Side-chain substitutions in a minibinder designed against ThiS

The target is ThiS from Eubacteriales, a small sulfur-carrier protein of thiamine biosynthesis. The binding site comprises its last strand, its glycine-rich tail and neighboring loops.

Target sequence: MTVTINGKQNTFEQELTVQELLEKAHVELQEYVTVQVNDEILKRENFDSTTIRDGDRVEFLYYMGGGC

Starting binder sequence (90 residues): SRLRNMIIRILEEGIADPNTSESDRARQRRALRLVRSGRYAVVMQYPDQDNPPPPKYPPPFEHLAGREPEVEAPVMARGHRYHIRVFPPQ

Co-folded model of the target and the binder:
């Protein structure tokens, strides 16, 4: 399985959930991270149930608004 | 906030890193000032690559698409490469 993560291709032996991917990538402050799969924002409630598939593009992002 | 504090620490690590170029360090110092003010929108990508494409910005940050950031800084910290974009207040 080949997945583009933050613009870099990665190869995994098996499919992963988004939550598993966050753990393997050692993503910090996961309660604040925004995950986009193929340019669509994934709701945090779906991290455990969404499987990353061959050819997917995943972005990890943190957003902080000024003056909001 | 814990997110703002994390971004501040990442920038401080980059500024202190002797391997950071002076050009990048200057950008990191500018970004640090703006982040500390709390008035700027900050987007940080958590990529381990040199040229991350701009992300799709979620609400309420949709207007940032296509805008030039006030400062843009790569930062090496915590074993990872981060890319930080800071945008004028909205």

All structures and binding outcomes described here are computed, and none is measured. Each variant makes its substitutions in the parent sequence, meaning the best binder so far. Residues belong to the binder unless identified as the target's.

In the starting model, V42, M44 and Y46 of the first strand form backbone hydrogen bonds with target M64, Y62 and F60, respectively. The first helix covers target L29, Y32, Y62 and M64, while a long loop lies over target L61 and Y63.

For binding to the target, A41->K with K56->E is predicted to be neutral. Lysine at first-strand position 41 rests against target G65, which alanine only grazes. Loop residue 56 stays against target D39 and bonds to target Q36 and Y63 through its backbone, which may explain why charge reversal is tolerated.

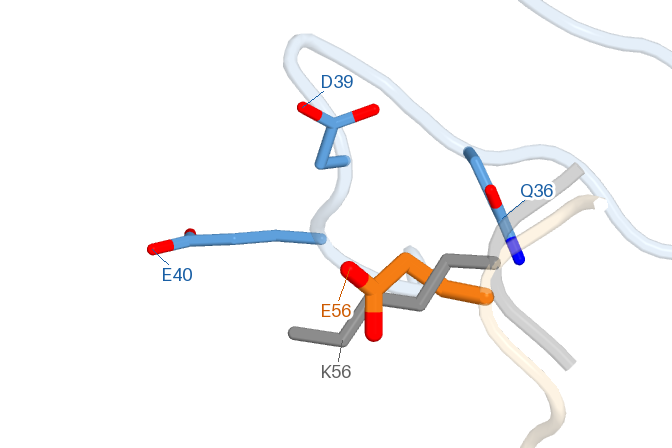
K56->E beside target Q36, D39 and E40, with the old side chain gray, the new one orange and target residues blue. These views use one predicted model apiece and draw its polar contacts as dashes; some don't hold up in repeat predictions, and the text doesn't count them.

After R4->I and Q49->M, the binder is expected to match the parent sequence in affinity. Helix position 4 contacts target M64 with either side chain. In the loop, methionine keeps the contact with target G7 but lacks the amide that bonds to the backbone of target N6 and K8, so those bonds appear dispensable.

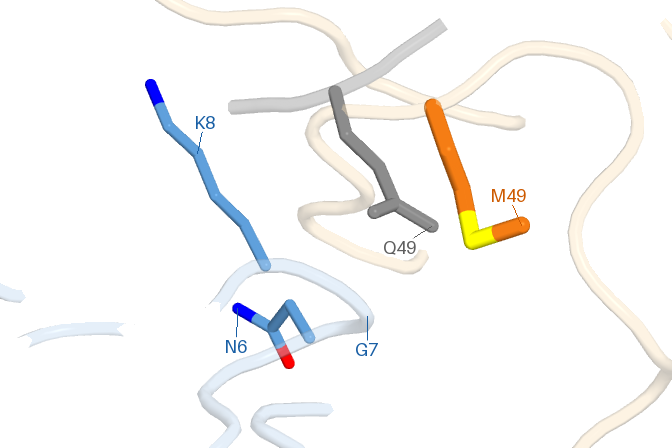
Q49->M beside target N6, G7 and K8.

F61->M with R78->K gives no predicted change in binding. Both positions lie in loops. M61 remains on target Y63 and exchanges target M64 and G65 for target L61, while K78 gives up the salt bridge to target E28 without evident net cost.

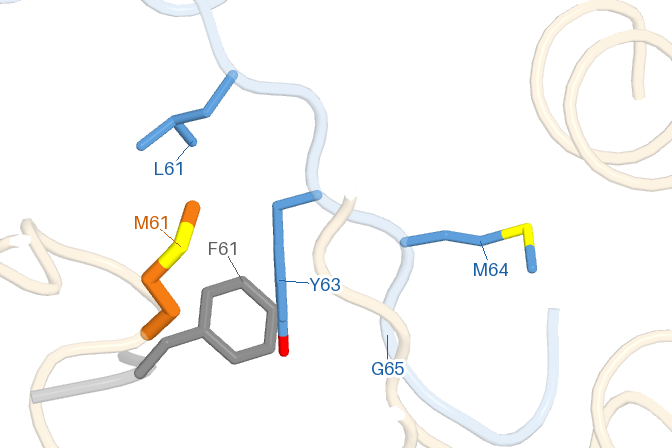
F61->M with target L61, Y63, M64 and G65.

Modeled next is R39->Q with Q45->D, which appears to leave binding unaffected. Loop residue 39 only skims the target's tail in either form. On the strand, the shorter aspartate loses glutamine's hydrogen bond to target E59 and its contact with target L61, and neighboring Y46 loses backbone bonds. The contacts do not explain this tolerance.

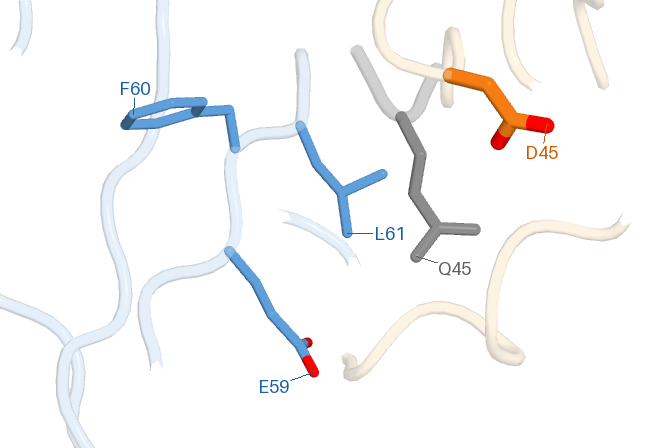
Q45->D beside target E59, F60 and L61.

For binding, V43->G with H80->Y is computed to be neutral. Glycine removes the first-strand side chain lying on target Y63, and tyrosine in the third strand finds no stable contact where histidine brushes target A25 and H26. L3 gains contact with target M64, possibly offsetting these losses and others at Y46 and P47.

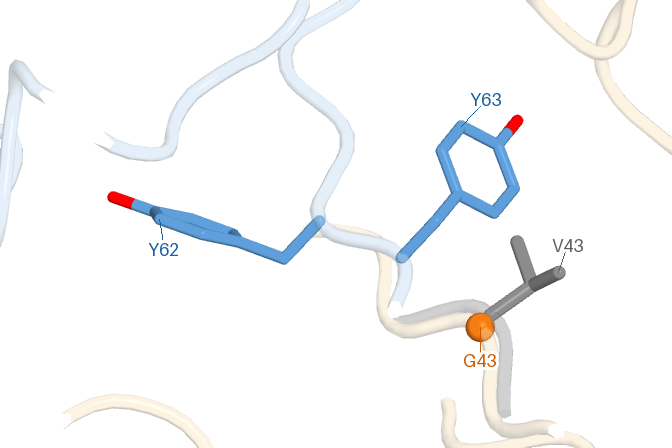
V43->G beside target Y62 and Y63.

After R2->W and L3->Y, the binder shows a predicted loss in affinity. In the parent helix, R2 forms a salt bridge with target E31 and touches target Y32, and L3 sits against target Y32 and Y62. The variant cannot be placed reliably on the target, so crowding by the larger rings is only a conjecture.

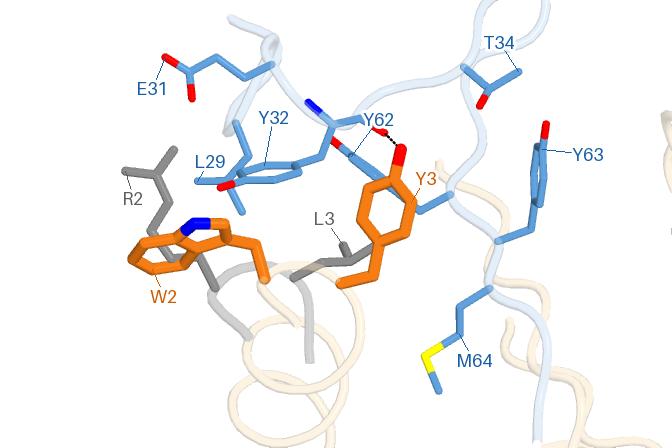
R2->W and L3->Y near target E31, Y32 and Y62.

Y46->W with F61->H yields no change in computed binding. On the strand, tryptophan still covers target V27 and F60, although the hydrogen bonds to the backbone of target H26 and F60 disappear. In the loop, histidine retains only target Y63. Keeping a ring at each position may suffice here.

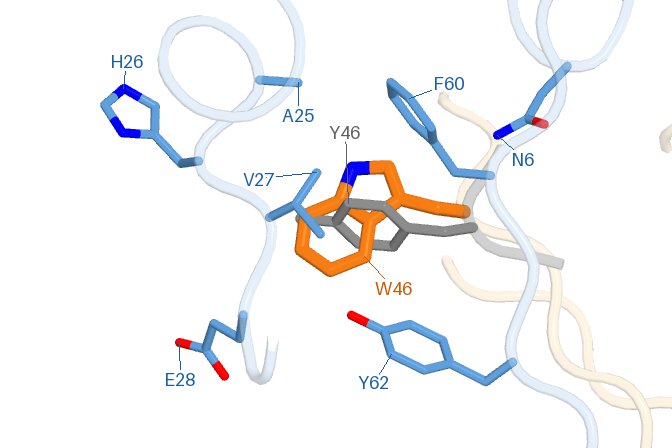
Y46->W among target N6, H26, V27 and F60.

The model of M6->L with R78->H suggests that binding is unaffected. Helix residue 6 keeps target L29 but trades target Y62 for target E28. H78 replaces the salt bridge to target E28 with a hydrogen bond, and R9 forms a new bridge there, perhaps compensating. The starting design remains the parent sequence.

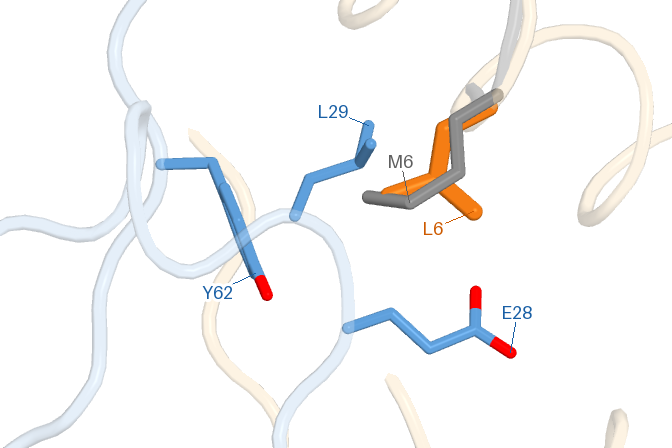
M6->L beside target E28, L29 and Y62.

For binding to the target, M6->F with P47->S is predicted to be strongly beneficial, and this variant becomes the parent sequence. Phenylalanine spans target E28, L29 and Y62, a patch that methionine and leucine each cover only partly. L3 and I7 also gain contact with target M64. Loop residue 47 largely withdraws from target N6, and Y46 now lies against that residue instead of bonding to it. A broad, rigid ring seating the helix better is a plausible cause, although neither substitution is tested alone.

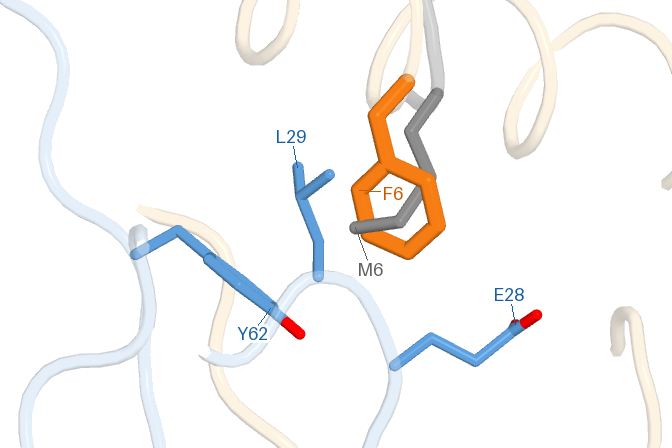
M6->F beside target E28, L29 and Y62.

After L3->A and R78->W, the binder shows a large loss in predicted affinity. Leucine reaches target Y32, Y62 and M64, whereas alanine scarcely reaches even the first, and I7 also leaves target M64. W78 loses the salt bridge and all stable contact. Because earlier variants tolerate losing that bridge, the missing hydrophobic bulk on the helix is the likelier cause.

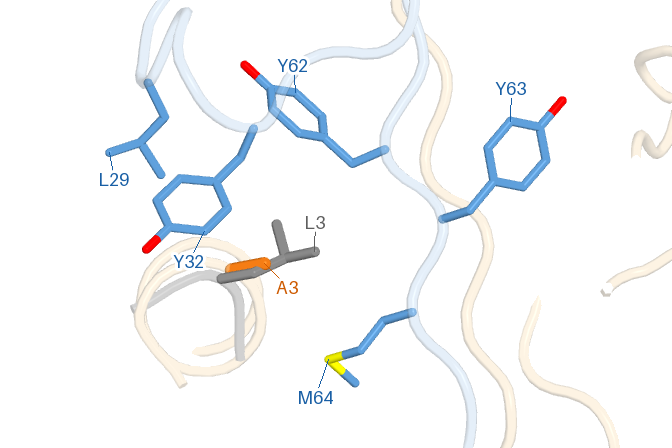
L3->A among target L29, Y32, Y62 and M64.

F61->W with Y82->F brings no predicted change in binding, and neither is retained. Tryptophan lies on target Y63, M64 and G65, as phenylalanine does. Third-strand residue 82 gives up only a marginal contact with target E28.

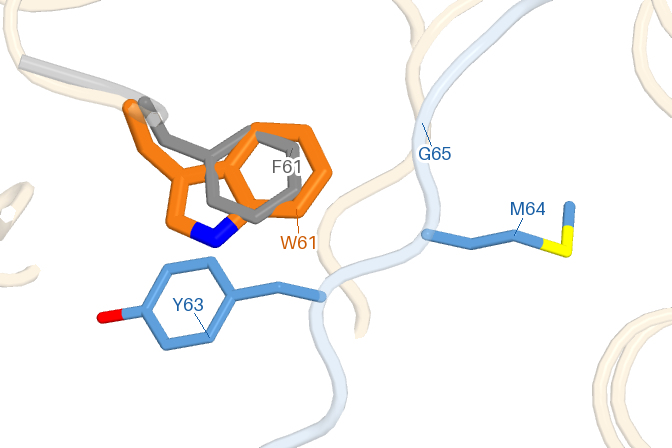
F61->W beside target Y63, M64 and G65.

Modeled in this case is A41->M with Y46->W, which appears to impair binding. M41 gains contact with target G65, as lysine does in the first variant. In the current parent sequence, Y46 hydrogen-bonds to target Y62 and the backbone of target E28. Tryptophan keeps target N6, V27 and F60 but loses both bonds and the packing against target Y62. These interactions may explain why a substitution tolerated earlier now accompanies a loss, though M41 could contribute.

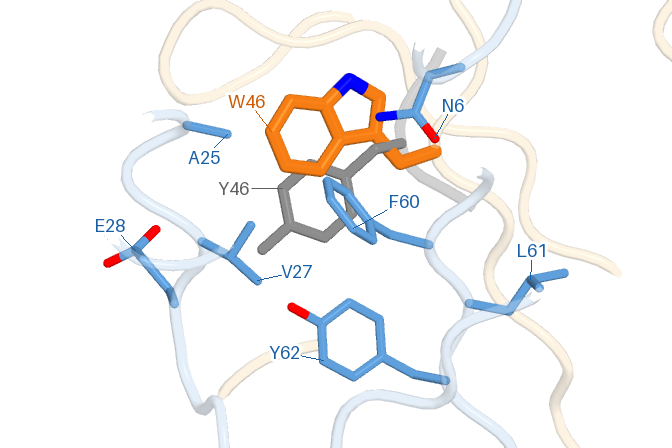
Y46->W among target N6, V27, E28, F60 and Y62.

For binding, F6->S with R78->N is computed to be strongly detrimental. The small, polar serine retains target L29 but uncovers target E28 and Y62. N78 still touches target E28, with a hydrogen bond replacing the salt bridge. Histidine makes a similar exchange in a neutral variant, which points toward loss of the F6 ring as the main cause.

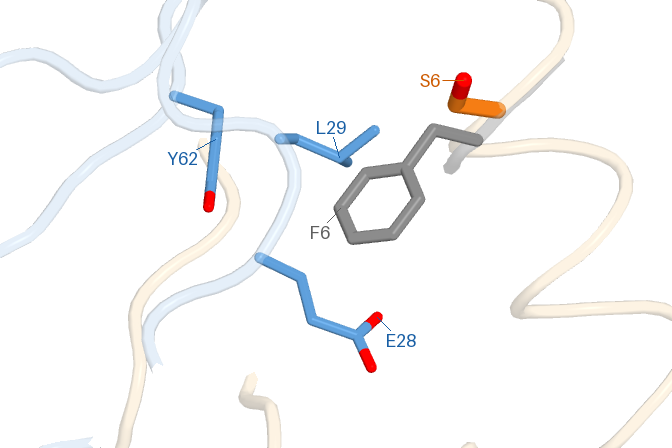
F6->S beside target E28, L29 and Y62.

After S1->V and L3->Q, expected affinity falls far below that of the parent sequence. The terminal residue makes only glancing contacts in either form. Q3 keeps target Y32 and Y62 and adds a hydrogen bond to the backbone of target Y63, but both it and I7 lose target M64. The new bond probably cannot repay the cost of placing an amide in a hydrophobic patch.

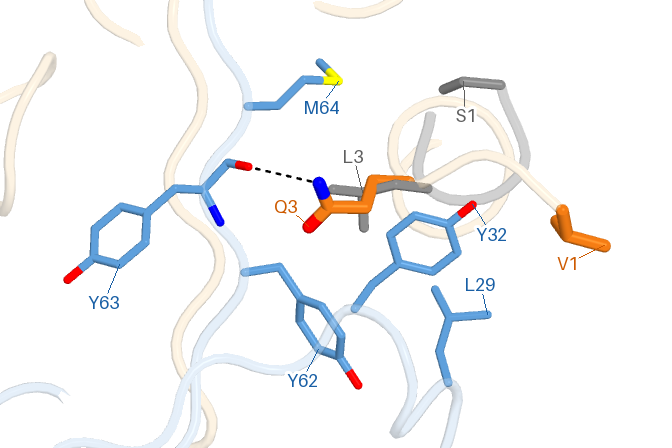
S1->V and L3->Q near target Y32, Y62, Y63 and M64.

V42->L with Y82->H gives a worse predicted binder. Strand residue 42 keeps its backbone bond and packing with target M64, but I7 loses its contact there, and residue 82 no longer brushes target E28. Leucine is longer than valine and less inclined to form strands, so it may disturb the local fit, although the contacts leave the cause uncertain.

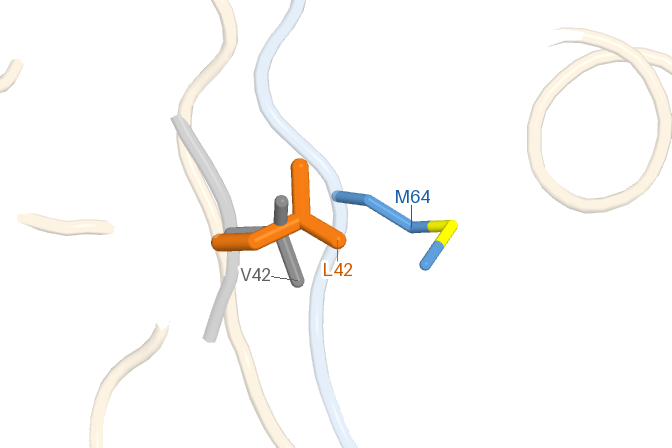
V42->L beside target M64.

When S47->V and D48->S are modeled, they appear to enhance binding, and both enter the parent sequence. Loop residue 47 remains at the edge of target N6. S48 preserves the backbone pairing with target N6 and the contact with target K8, and adds a hydrogen bond to the backbone of target N6. Its hydroxyl can donate a bond where aspartate's carboxylate cannot, which may secure the loop, though valine could also help.

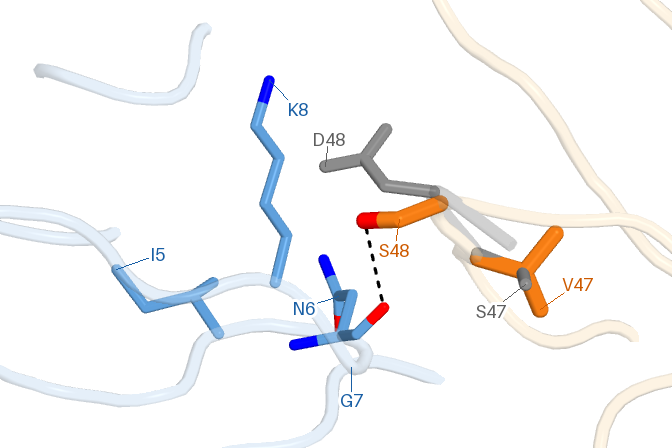
S47->V and D48->S beside target I5, N6, G7 and K8.

For binding to the target, V43->F with F61->W is predicted to be beneficial, and both are carried forward. The larger side chains keep the same partners: target Y63 for F43 on the strand, and target Y63, M64 and G65 for W61 in the loop. Y40 gains a backbone bond to target G66, extending the pairing, while K56 and Y57 lose contacts with target Y63. Since F61->W also occurs in a neutral variant, the gain may depend on F43 or on the two rings together.

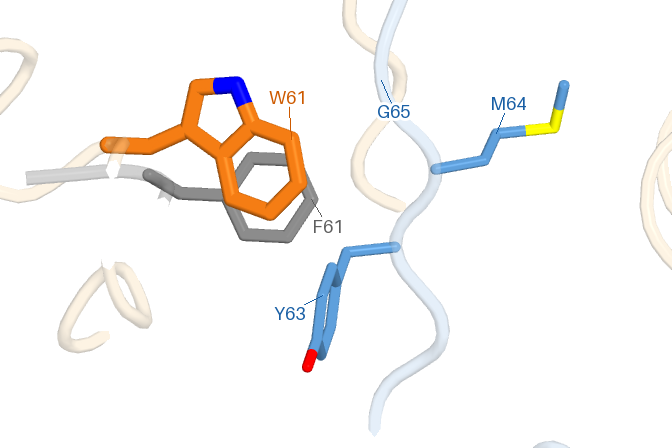
F61->W with target Y63, M64 and G65.

This last variant is the best overall. It carries M6->F, V43->F, P47->V, D48->S and F61->W, has a confidently modeled interface, and is predicted to bind far better than the starting design.

Final binder sequence: SRLRNFIIRILEEGIADPNTSESDRARQRRALRLVRSGRYAVFMQYVSQDNPPPPKYPPPWEHLAGREPEVEAPVMARGHRYHIRVFPPQ

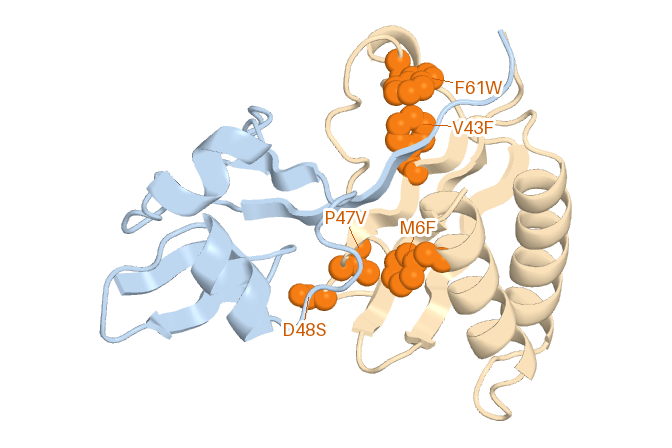
The final complex, with the target pale blue, the binder pale orange and side chains that differ from the start as orange spheres.

The predictions favor a binder that pairs its backbone along target F60 to G66 through positions 40, 42, 44 and 46, and covers both faces of that segment with hydrophobic side chains. On one face, they favor leucine at 3 against target Y32, Y62 and M64, phenylalanine at 6 across target E28, L29 and Y62, compact valine at 42, and a hydrogen-bonding tyrosine at 46. On the other, they favor aromatic residues at 43 and 61 together around target Y63. Near target N6, they prefer a small hydrogen-bond donor at 48, accompanied by valine at 47.

Polar side-chain contacts at 45, 49 and 78 appear replaceable, at least in the starting design. Although the substitutions come in pairs, the predictions argue against small or polar residues at 3 and 6, bulky aromatics at 2 and 3 together, and, less certainly, enlarging 42 or 46 once F6 is in place.